# Substitutions in a nanobody against NapD

The target is the chaperone NapD from Gammaproteobacteria, or possibly one domain of it.

Target sequence: MSEELHIASMILHVLPAHLPNLTAWAEGQSDLEIRASSPEGKVVVVIEKPHQQDILSVIDDAEQQPGVLSCTLVYHEVMSPAEGDQELLHLAPGA

Starting nanobody, numbered sequentially along the chain: QVQLVETGGGLVQAGGSLRLSCVASGGTSSILVVGWFRQAPGKERDFVAGISRRTGRTYYQDSVKGRFTISRDNAKNTVYLQMNSLKPEDTAVYYCKAIVLDLERGAGLEPVWGRGTLVTVSS

Predicted complex (target, then binder):
């Protein structure tokens, strides 16, 4: 079975007092990386997952973390070993 | 801006080997994933292999698994594709692709393509 590679970037807005808890949660996720954060609570996360459902699950989990006000998927790319450019073109960014 | 250059293509006999290189320049710390794609004449561009820059996890199309190996040297900003046991069906232009994070433009992801390198496998 061929694996897919889904790459996504997301922006979280979190209450500043909860930034340490969010950071610890993100660092406990081996396929997530915080790429930027601000003291006002804007956090950029990139993720790599084998399936699209995994991206959606990360959004749900992030939104349930204490102090998280929102988790917005910014961009999503897919590299599909079996479906090639067709899958990638279908999922190319809309804006 | 990230730029990719492929090298290592050429003519090889069936059963032979080639190693392709994809050298990245310009803002390379923003690269998340690098992949190889190929396009035979008259066909769509197909995924071949990919590698995460951070984790080193690799991904392969089924038809190349066991014959091709993708690897990276982050210090040289280079991703390699070692192609063994080549078949005439592997004949194609091979393209390197990177997914790049743009923090200055709202954390968007930008695909960047190289110009390609031709691999011809003769019977």
């Amino acid at each position: 079975m061929s694996e897919e590679l889904h790459i996504a970037s997301m922006i979280l807005h979190v209450l500043p007092a909860h930034l340490p808890n969010l950071t610890a949660w993100a660092e406990g996720q081996s396929d997530l990386e915080i790429r930027a954060s601000s003291p006002e609570g804007k956090v950029v996360v990139v993720i790599e997952k084998p399936h699209q459902q995994d991206i959606l699950s990360v959004i749900d989990d992030a939104e349930q973390q204490p102090g998280v006000l929102s988790c917005t998927l910014v961009y999503h790319e897919v590299m599909s070993p079996a479906e090639g450019d067709q899958e990638l073109l279908h999922l190319a960014p809309g804006a | 801006q990230v730029q990719l250059v492929e090298t290592g293509g050429g003519l090889v006999q069936a059963g032979g080997s080639l190693r392709l290189s994809c050298v990245a320049s310009g803002g390379t710390s923003s690269i998340l994933v690098v992949g190889w794609f190929r396009q035979a004449p008259g066909k769509e561009r197909d995924f071949v292999a990919g590698i995460s820059r951070r984790t080193g996890r690799t991904y392969y199309q089924d038809s190349v698994k066991g014959r091709f190996t993708i690897s990276r040297d982050n210090a040289k900003n280079t991703v390699y594709l070692q192609m063994n046991s080549l078949k005439p069906e592997d004949t194609a232009v091979y393209y390197c692709k990177a997914i790049v994070l743009d923090l200055e433009r709202g954390a968007g992801l930008e695909p960047v393509w190289g110009r390609g390198t031709l691999v011809t496998v003769s019977s």

None of these binders was made or tested, so all structures and binding effects are predictions.

## Trial 1: T58I and Y59F

Both substitutions fell in the binder's CDR2, where Thr58 had no steady contact and Tyr59 packed on the target's Leu5. With the two made, predicted affinity was essentially preserved, and the starting sequence remained the working design. Ile58 found no partner, while Phe59 kept Leu5 and added the target's Glu3 and Glu4. The tyrosine hydroxyl thus seemed dispensable.

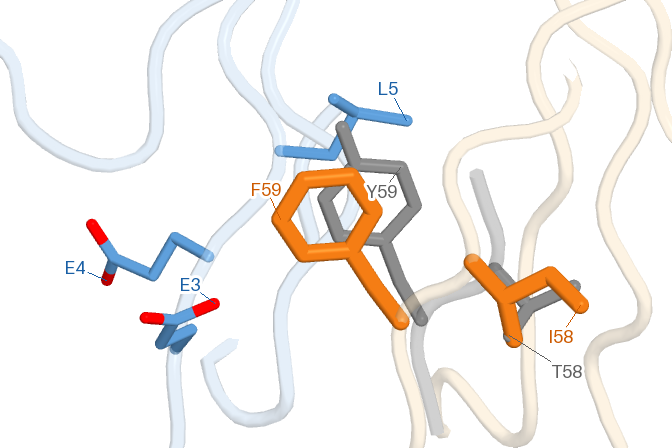
Y59F and T58I with target Glu3, Glu4 and Leu5; in the close-ups, old side chains are gray, new ones orange and target residues blue. Only one of the repeated predictions is pictured each time, with dashes for its possible hydrogen bonds; a bond that most other predictions lack is treated as absent in the text.

## Trial 2: V33I, V100P and L109F

The binder's Val33, in CDR1, packed on the target's Leu5, Ile7 and Met79. In CDR3, Val100 had no steady contact, while Leu109 lay against the target's Ile7, Ala8, Ser9 and Tyr75. Carrying all three substitutions, the binder was predicted to bind less readily, and they were dropped. No reliable pose emerged. Larger side chains may have crowded the interface, or proline may have distorted the loop.

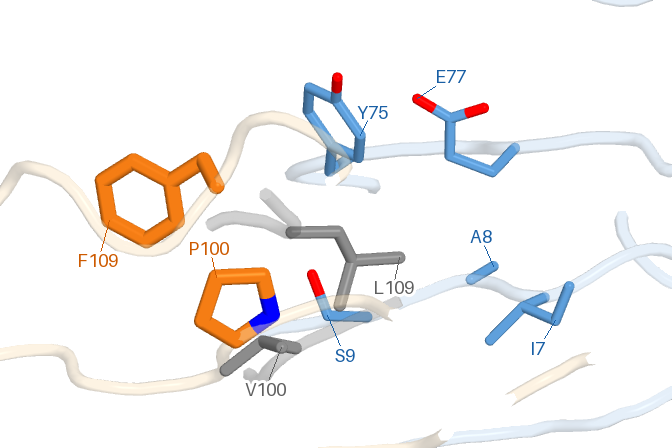
L109F and V100P, laid onto the earlier design's pose, with target Ile7, Ala8, Ser9, Tyr75 and Glu77.

## Trial 3: V33K and A107S

The binder's Val33, on its hydrophobic patch, was replaced along with Ala107 in CDR3, which packed on the target's Ile11 and Val44 and hydrogen-bonded through its backbone to Ser9. The variant was predicted to engage NapD far less strongly than the working design and was discarded. Its placement was too uncertain to read contacts from. Putting a charge among nonpolar side chains was a plausible cost, though the serine could have contributed.

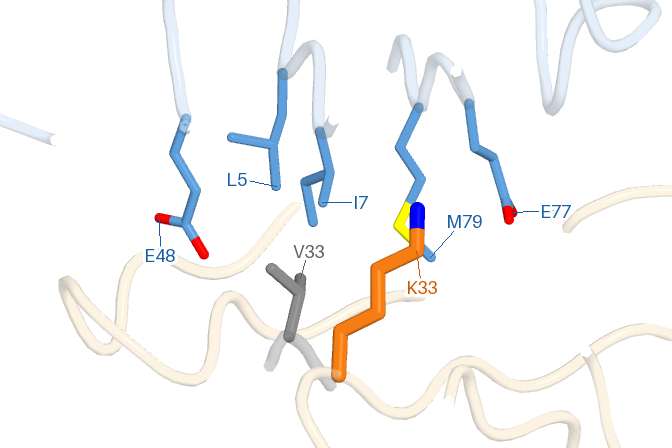
V33K with target Leu5, Ile7, Glu48, Glu77 and Met79.

## Trial 4: R54K

Arg54, in the binder's CDR2, packed on and formed a salt bridge with the target's Glu33, and hydrogen-bonded to the Ser30 backbone. R54K yielded a binder predicted to be about equivalent to the working design, so arginine stayed. Lysine still packed on Glu33 but lost the salt bridge, and its hydrogen bond moved to the target's Leu32 backbone. That suggested the salt bridge was worth little, as is common for exposed ion pairs.

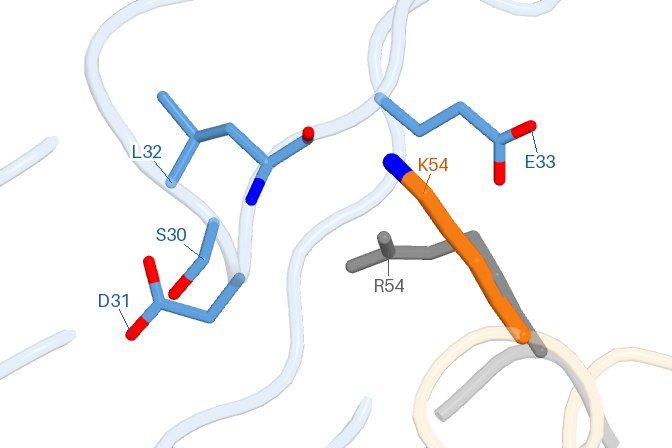
R54K with target Ser30, Asp31, Leu32 and Glu33.

## Trial 5: Y59L and G108R

The binder's Tyr59 rested on the target's Leu5, and Gly108 in CDR3 only grazed Ser9, Val74 and Tyr75. Once both were replaced, the binder was predicted to bind far more tightly, and it became the working design.

Leu59 packed on the target's Glu3, Glu4, Leu5 and Pro81, the last of which Phe59 had not reached. Arg108 lay against the target's Tyr75, offering a long side chain where glycine had none. Either gain could have outweighed the lost contact between binder Phe37 and target Met79, and neither substitution was tried alone.

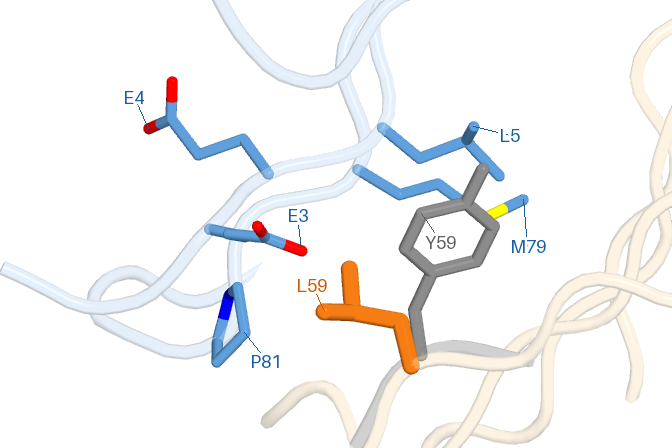
Y59L with target Glu3, Glu4, Leu5, Met79 and Pro81.

## Trial 6: K97G, G106T and R108N

In the binder's CDR3, Lys97 now just brushed the target's Met79, Gly106 brushed Ile11, Val74 and Tyr75, and Arg108 packed on Tyr75. With these three substitutions, predicted affinity fell steeply, and none was kept. Gly97 had no steady contact, Thr106 remained marginal, and Asn108 both packed on and hydrogen-bonded to Tyr75. The contacts did not explain so large a loss; moving glycines around may have changed the loop's preferred shape.

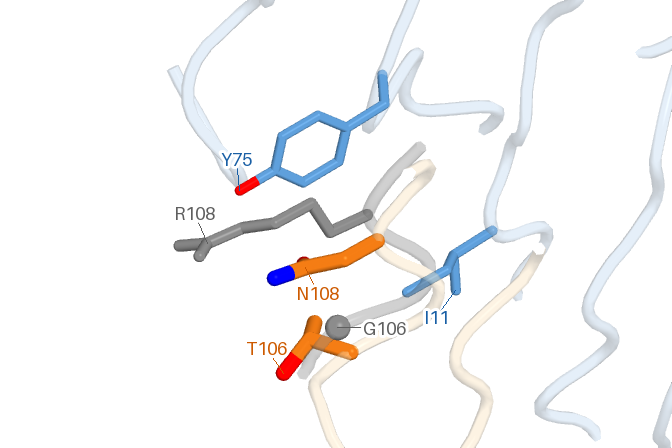
R108N and G106T with target Ile11 and Tyr75.

## Trial 7: S29D

Ser29, in the binder's CDR1, made a backbone hydrogen bond with the target's Arg35. Given aspartate there, the binder was predicted to bind more readily, and S29D joined the working design. Asp29 made the same backbone bond and nothing new. A longer-range attraction to Arg35 was conceivable, but the contacts gave no explanation.

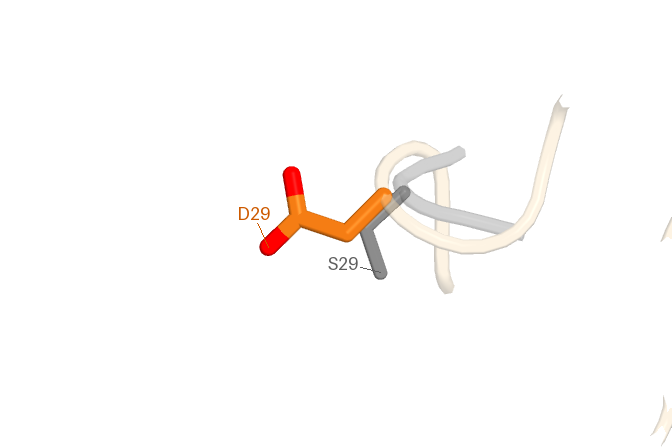
S29D, with no target residue close enough to be drawn.

## Trial 8: L103D and L109Y

In CDR3, the binder's Leu103 packed on the target's Ala36 and Val44, and Leu109 on Ile7, Ala8, Ser9, Tyr75 and now Glu77. The double variant was predicted to engage NapD less strongly than the working design and was set aside.

The pose shifted. Asp103 formed a salt bridge with the target's Arg35, but Tyr109 had no steady contact, and binder Ala107 lost its backbone bond to target Ser9. The new ion pair and some gains elsewhere apparently could not repay the loss of both leucines' packing.

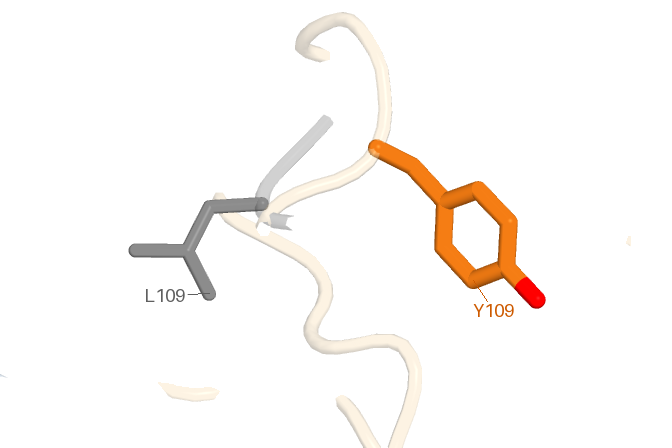
L109Y, with the old binder laid onto the new pose and no target residue close enough to be drawn.

## Trial 9: L109P

Here the binder's Leu109, seated across the target strands bearing Ile7 and Tyr75, was changed alone. L109P yielded a far looser binder in the prediction, so leucine stayed. Pro109 retained only the target's Ser9 and Tyr75, the pose shifted, and binder Asp29 lost its bond to target Arg35. Proline probably lacked the reach to fill the site, and may also have constrained the backbone.

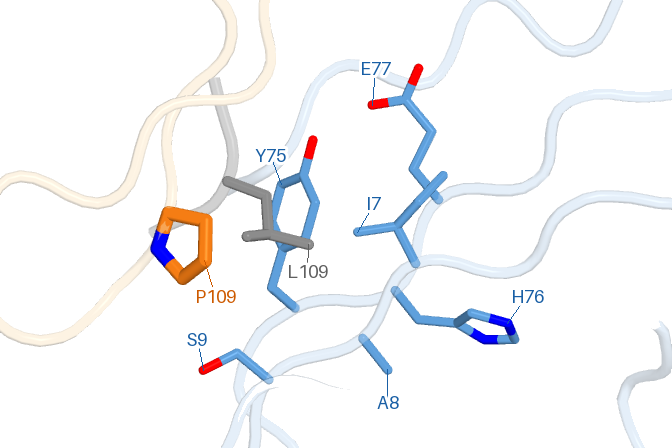
L109P with target Ile7, Ala8, Ser9, Tyr75, His76 and Glu77.

## Trial 10: R53F, R54I and P111V

In the binder's CDR2, Arg53 had no steady contact, while Arg54 packed on the target's Glu33 and bonded to the Ser30 backbone. Pro111 in CDR3 skimmed the target's Glu77. With all three replaced, the binder was predicted to bind more tightly, and it became the working design.

Phe53 and Val111 made only glancing contacts, but Ile54 packed on the target's Asp31, Glu33, Val46, Ile47 and Glu48. Nearby, binder Ser52 gained packing on Glu48, and Thr55 packed on Asp31 and hydrogen-bonded to Glu48. A branched hydrophobic side chain seemed to seat CDR2 more snugly, although R54I was not isolated.

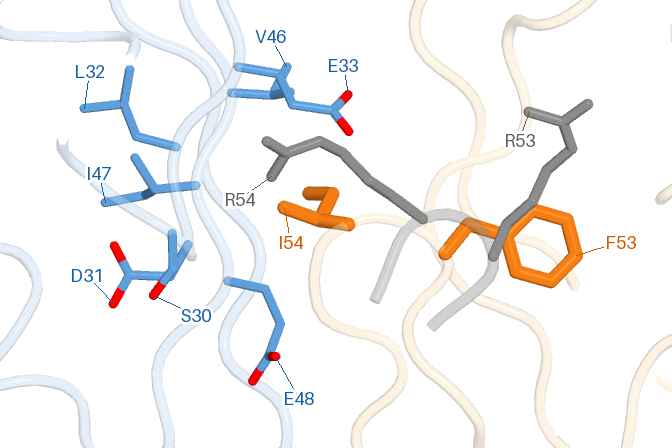
R54I and R53F with target Ser30, Asp31, Leu32, Glu33, Val46, Ile47 and Glu48.

## Trial 11: L109Y

Tyrosine was now tried alone in place of the binder's Leu109, which still packed on the target's Ile7, Ala8, Ser9, Tyr75 and Glu77. Predicted affinity dropped sharply, and the working design was unchanged. Tyr109 packed on the target's Tyr75, His76 and Glu77, hydrogen-bonding to Glu77 and the His76 backbone, but left Ile7, Ala8 and Ser9. The ring presumably did not fit leucine's niche, and polar bonds were a poor substitute.

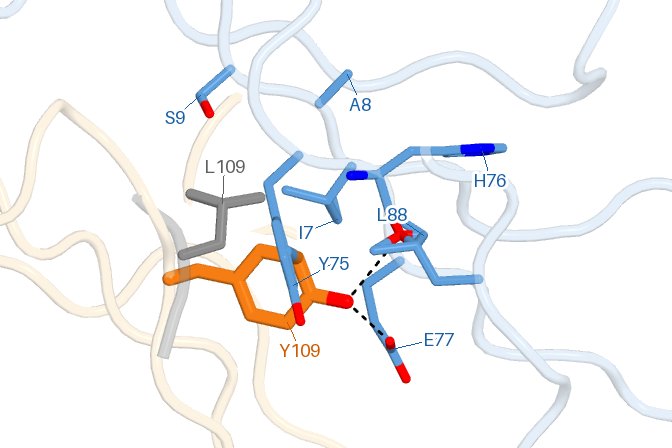
L109Y with target Ile7, Ala8, Ser9, Tyr75, His76, Glu77 and Leu88.

## Trial 12: L32Q and K97W

The binder's Leu32, in CDR1, packed on the target's Ile7 and Val46, and Lys97 packed on Met79. Bearing both substitutions, the binder was predicted to bind much less readily, and neither was retained. Gln32 kept Val46 and hydrogen-bonded to the target's Arg35 but gave up Ile7. Trp97 reached the target's Met79 and Leu88, while binder Ile99 lost Met79. Either change could have disturbed the hydrophobic middle of the interface.

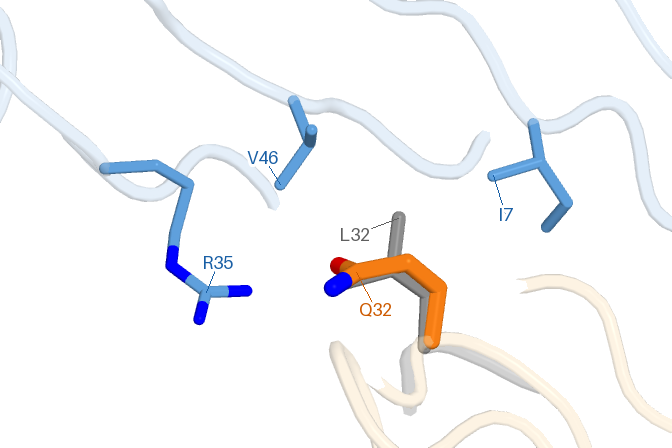
L32Q with target Ile7, Arg35 and Val46.

## Trial 13: T55N, L59N and K97Y

The binder's Thr55 packed on the target's Asp31 and Glu48, hydrogen-bonding to the latter. Leu59 covered the target's Glu3, Glu4, Leu5 and Pro81, and Lys97 touched Met79. The variant was predicted to engage NapD far less strongly than the working design and went no further.

Asn55 hydrogen-bonded to both acids, but binder Ser52 lost its bond to Glu48. Asn59 bonded to the Glu3 backbone and kept only Leu5 as a packing partner, while Tyr97 touched target Met79 and Leu88. Trading packing for hydrogen bonds that compete with water may have hurt, as may losing Lys97.

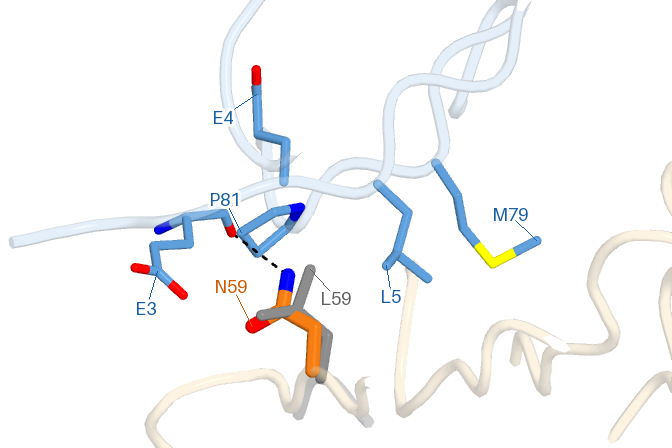
L59N with target Glu3, Glu4, Leu5, Met79 and Pro81.

## Trial 14: D29S

This substitution returned the binder's Asp29, backbone-bonded to the target's Arg35, to serine. It yielded a binder predicted to be on a par with the working design, which kept aspartate. The backbone bond persisted, so the earlier benefit of Asp29 may have been modest or dependent on the rest of the sequence.

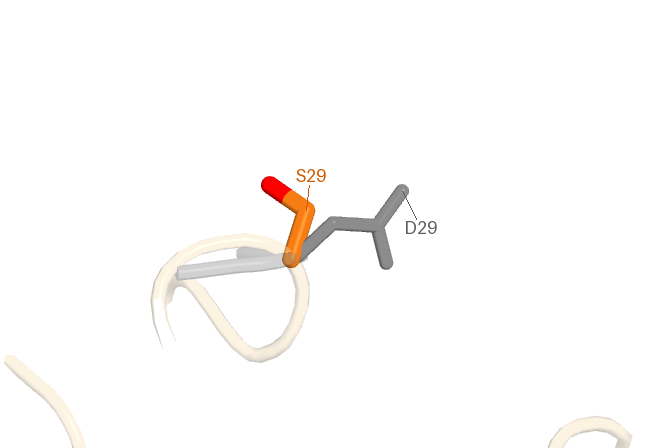
D29S, with no target residue close enough to be drawn.

## Trial 15: I54R, G106S and R108Y

The binder's Ile54 packed on the target's Asp31, Glu33, Val46, Ile47 and Glu48. Gly106 grazed the target's Ile11 and Val74, and Arg108 packed on and now hydrogen-bonded to Tyr75. Once all three were replaced, the binder was predicted to bind far more loosely, and the working design stood.

Arg54 bonded to the target's Ser30 and Asp31 backbones but abandoned Val46, Ile47 and Glu48, and the contacts that binder Ser52 and Thr55 had gained in trial 10 disappeared. Ser106 stayed marginal, and Tyr108 packed without the hydrogen bond. This fitted a role for Ile54 in seating CDR2, though the CDR3 changes may also have mattered.

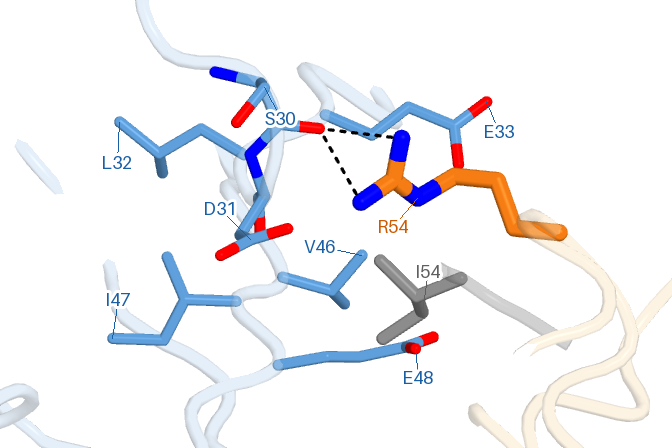
I54R with target Ser30, Asp31, Leu32, Glu33, Val46, Ile47 and Glu48.

## Trial 16: G35F

Gly35, in the binder's CDR1, made only faint contact with the target's Met79. With G35F made, predicted affinity declined, so glycine stayed. Phe35 packed on the target's Leu5 and Met79, but binder Val33, Phe47 and Leu59 lost target Met79, Ser80 and Glu3, respectively. The ring seemed to displace its neighbours more than fill a gap.

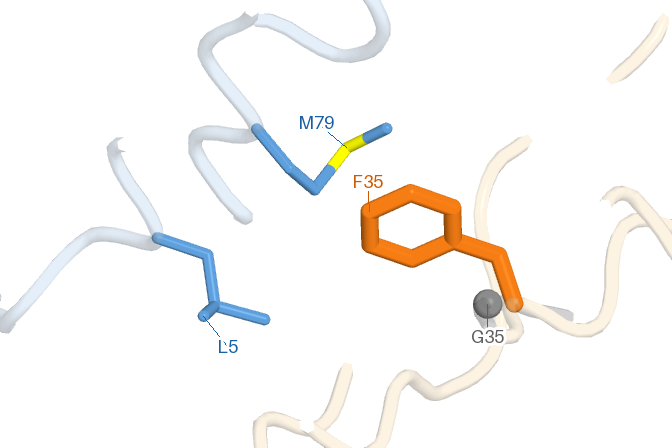
G35F with target Leu5 and Met79.

## The resulting design

The best design was the one from trial 10, carrying S29D, R53F, R54I, Y59L, G108R and P111V. It was predicted to bind far more tightly than the starting nanobody, with a confidently modelled interface.

Final sequence: QVQLVETGGGLVQAGGSLRLSCVASGGTDSILVVGWFRQAPGKERDFVAGISFITGRTLYQDSVKGRFTISRDNAKNTVYLQMNSLKPEDTAVYYCKAIVLDLERGARLEVVWGRGTLVTVSS

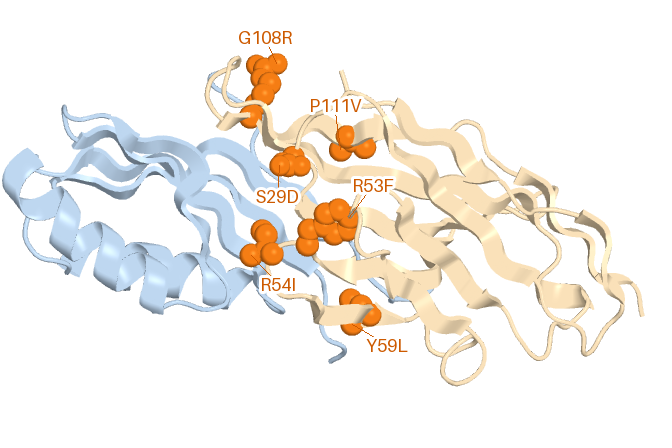
The whole final complex, with the target pale blue, the binder pale orange and side chains that differ from the start as orange spheres.

## What NapD wants from a binder

The predictions favored aliphatic side chains against the target's strands. Binder Leu32, Val33, Ile99, Leu101 and Leu103 together covered target Ile7, Ala36, Val44, Val46 and Met79, with framework Phe37 and Phe47 also on Met79. The clearest requirement was leucine at binder position 109, where proline and tyrosine each cost heavily alone. Binder position 35 did better as glycine than as phenylalanine.

At the edges, the favored designs had binder Ile54 reaching target Val46, Leu59 on Leu5 and Pro81, and Arg108 on Tyr75, although each arrived with other substitutions. Polar support came from binder Ser52, Thr55 and Arg57 around target Glu48, and from the backbones of Asp29 and Ala107 to target Arg35 and Ser9. Every variant that replaced binder Lys97 or Gly106 fared much worse in the predictions, but never with that change alone.

The models argued against adding bulky rings or charges within the hydrophobic patch, and against giving up close packing for a new hydrogen bond or salt bridge.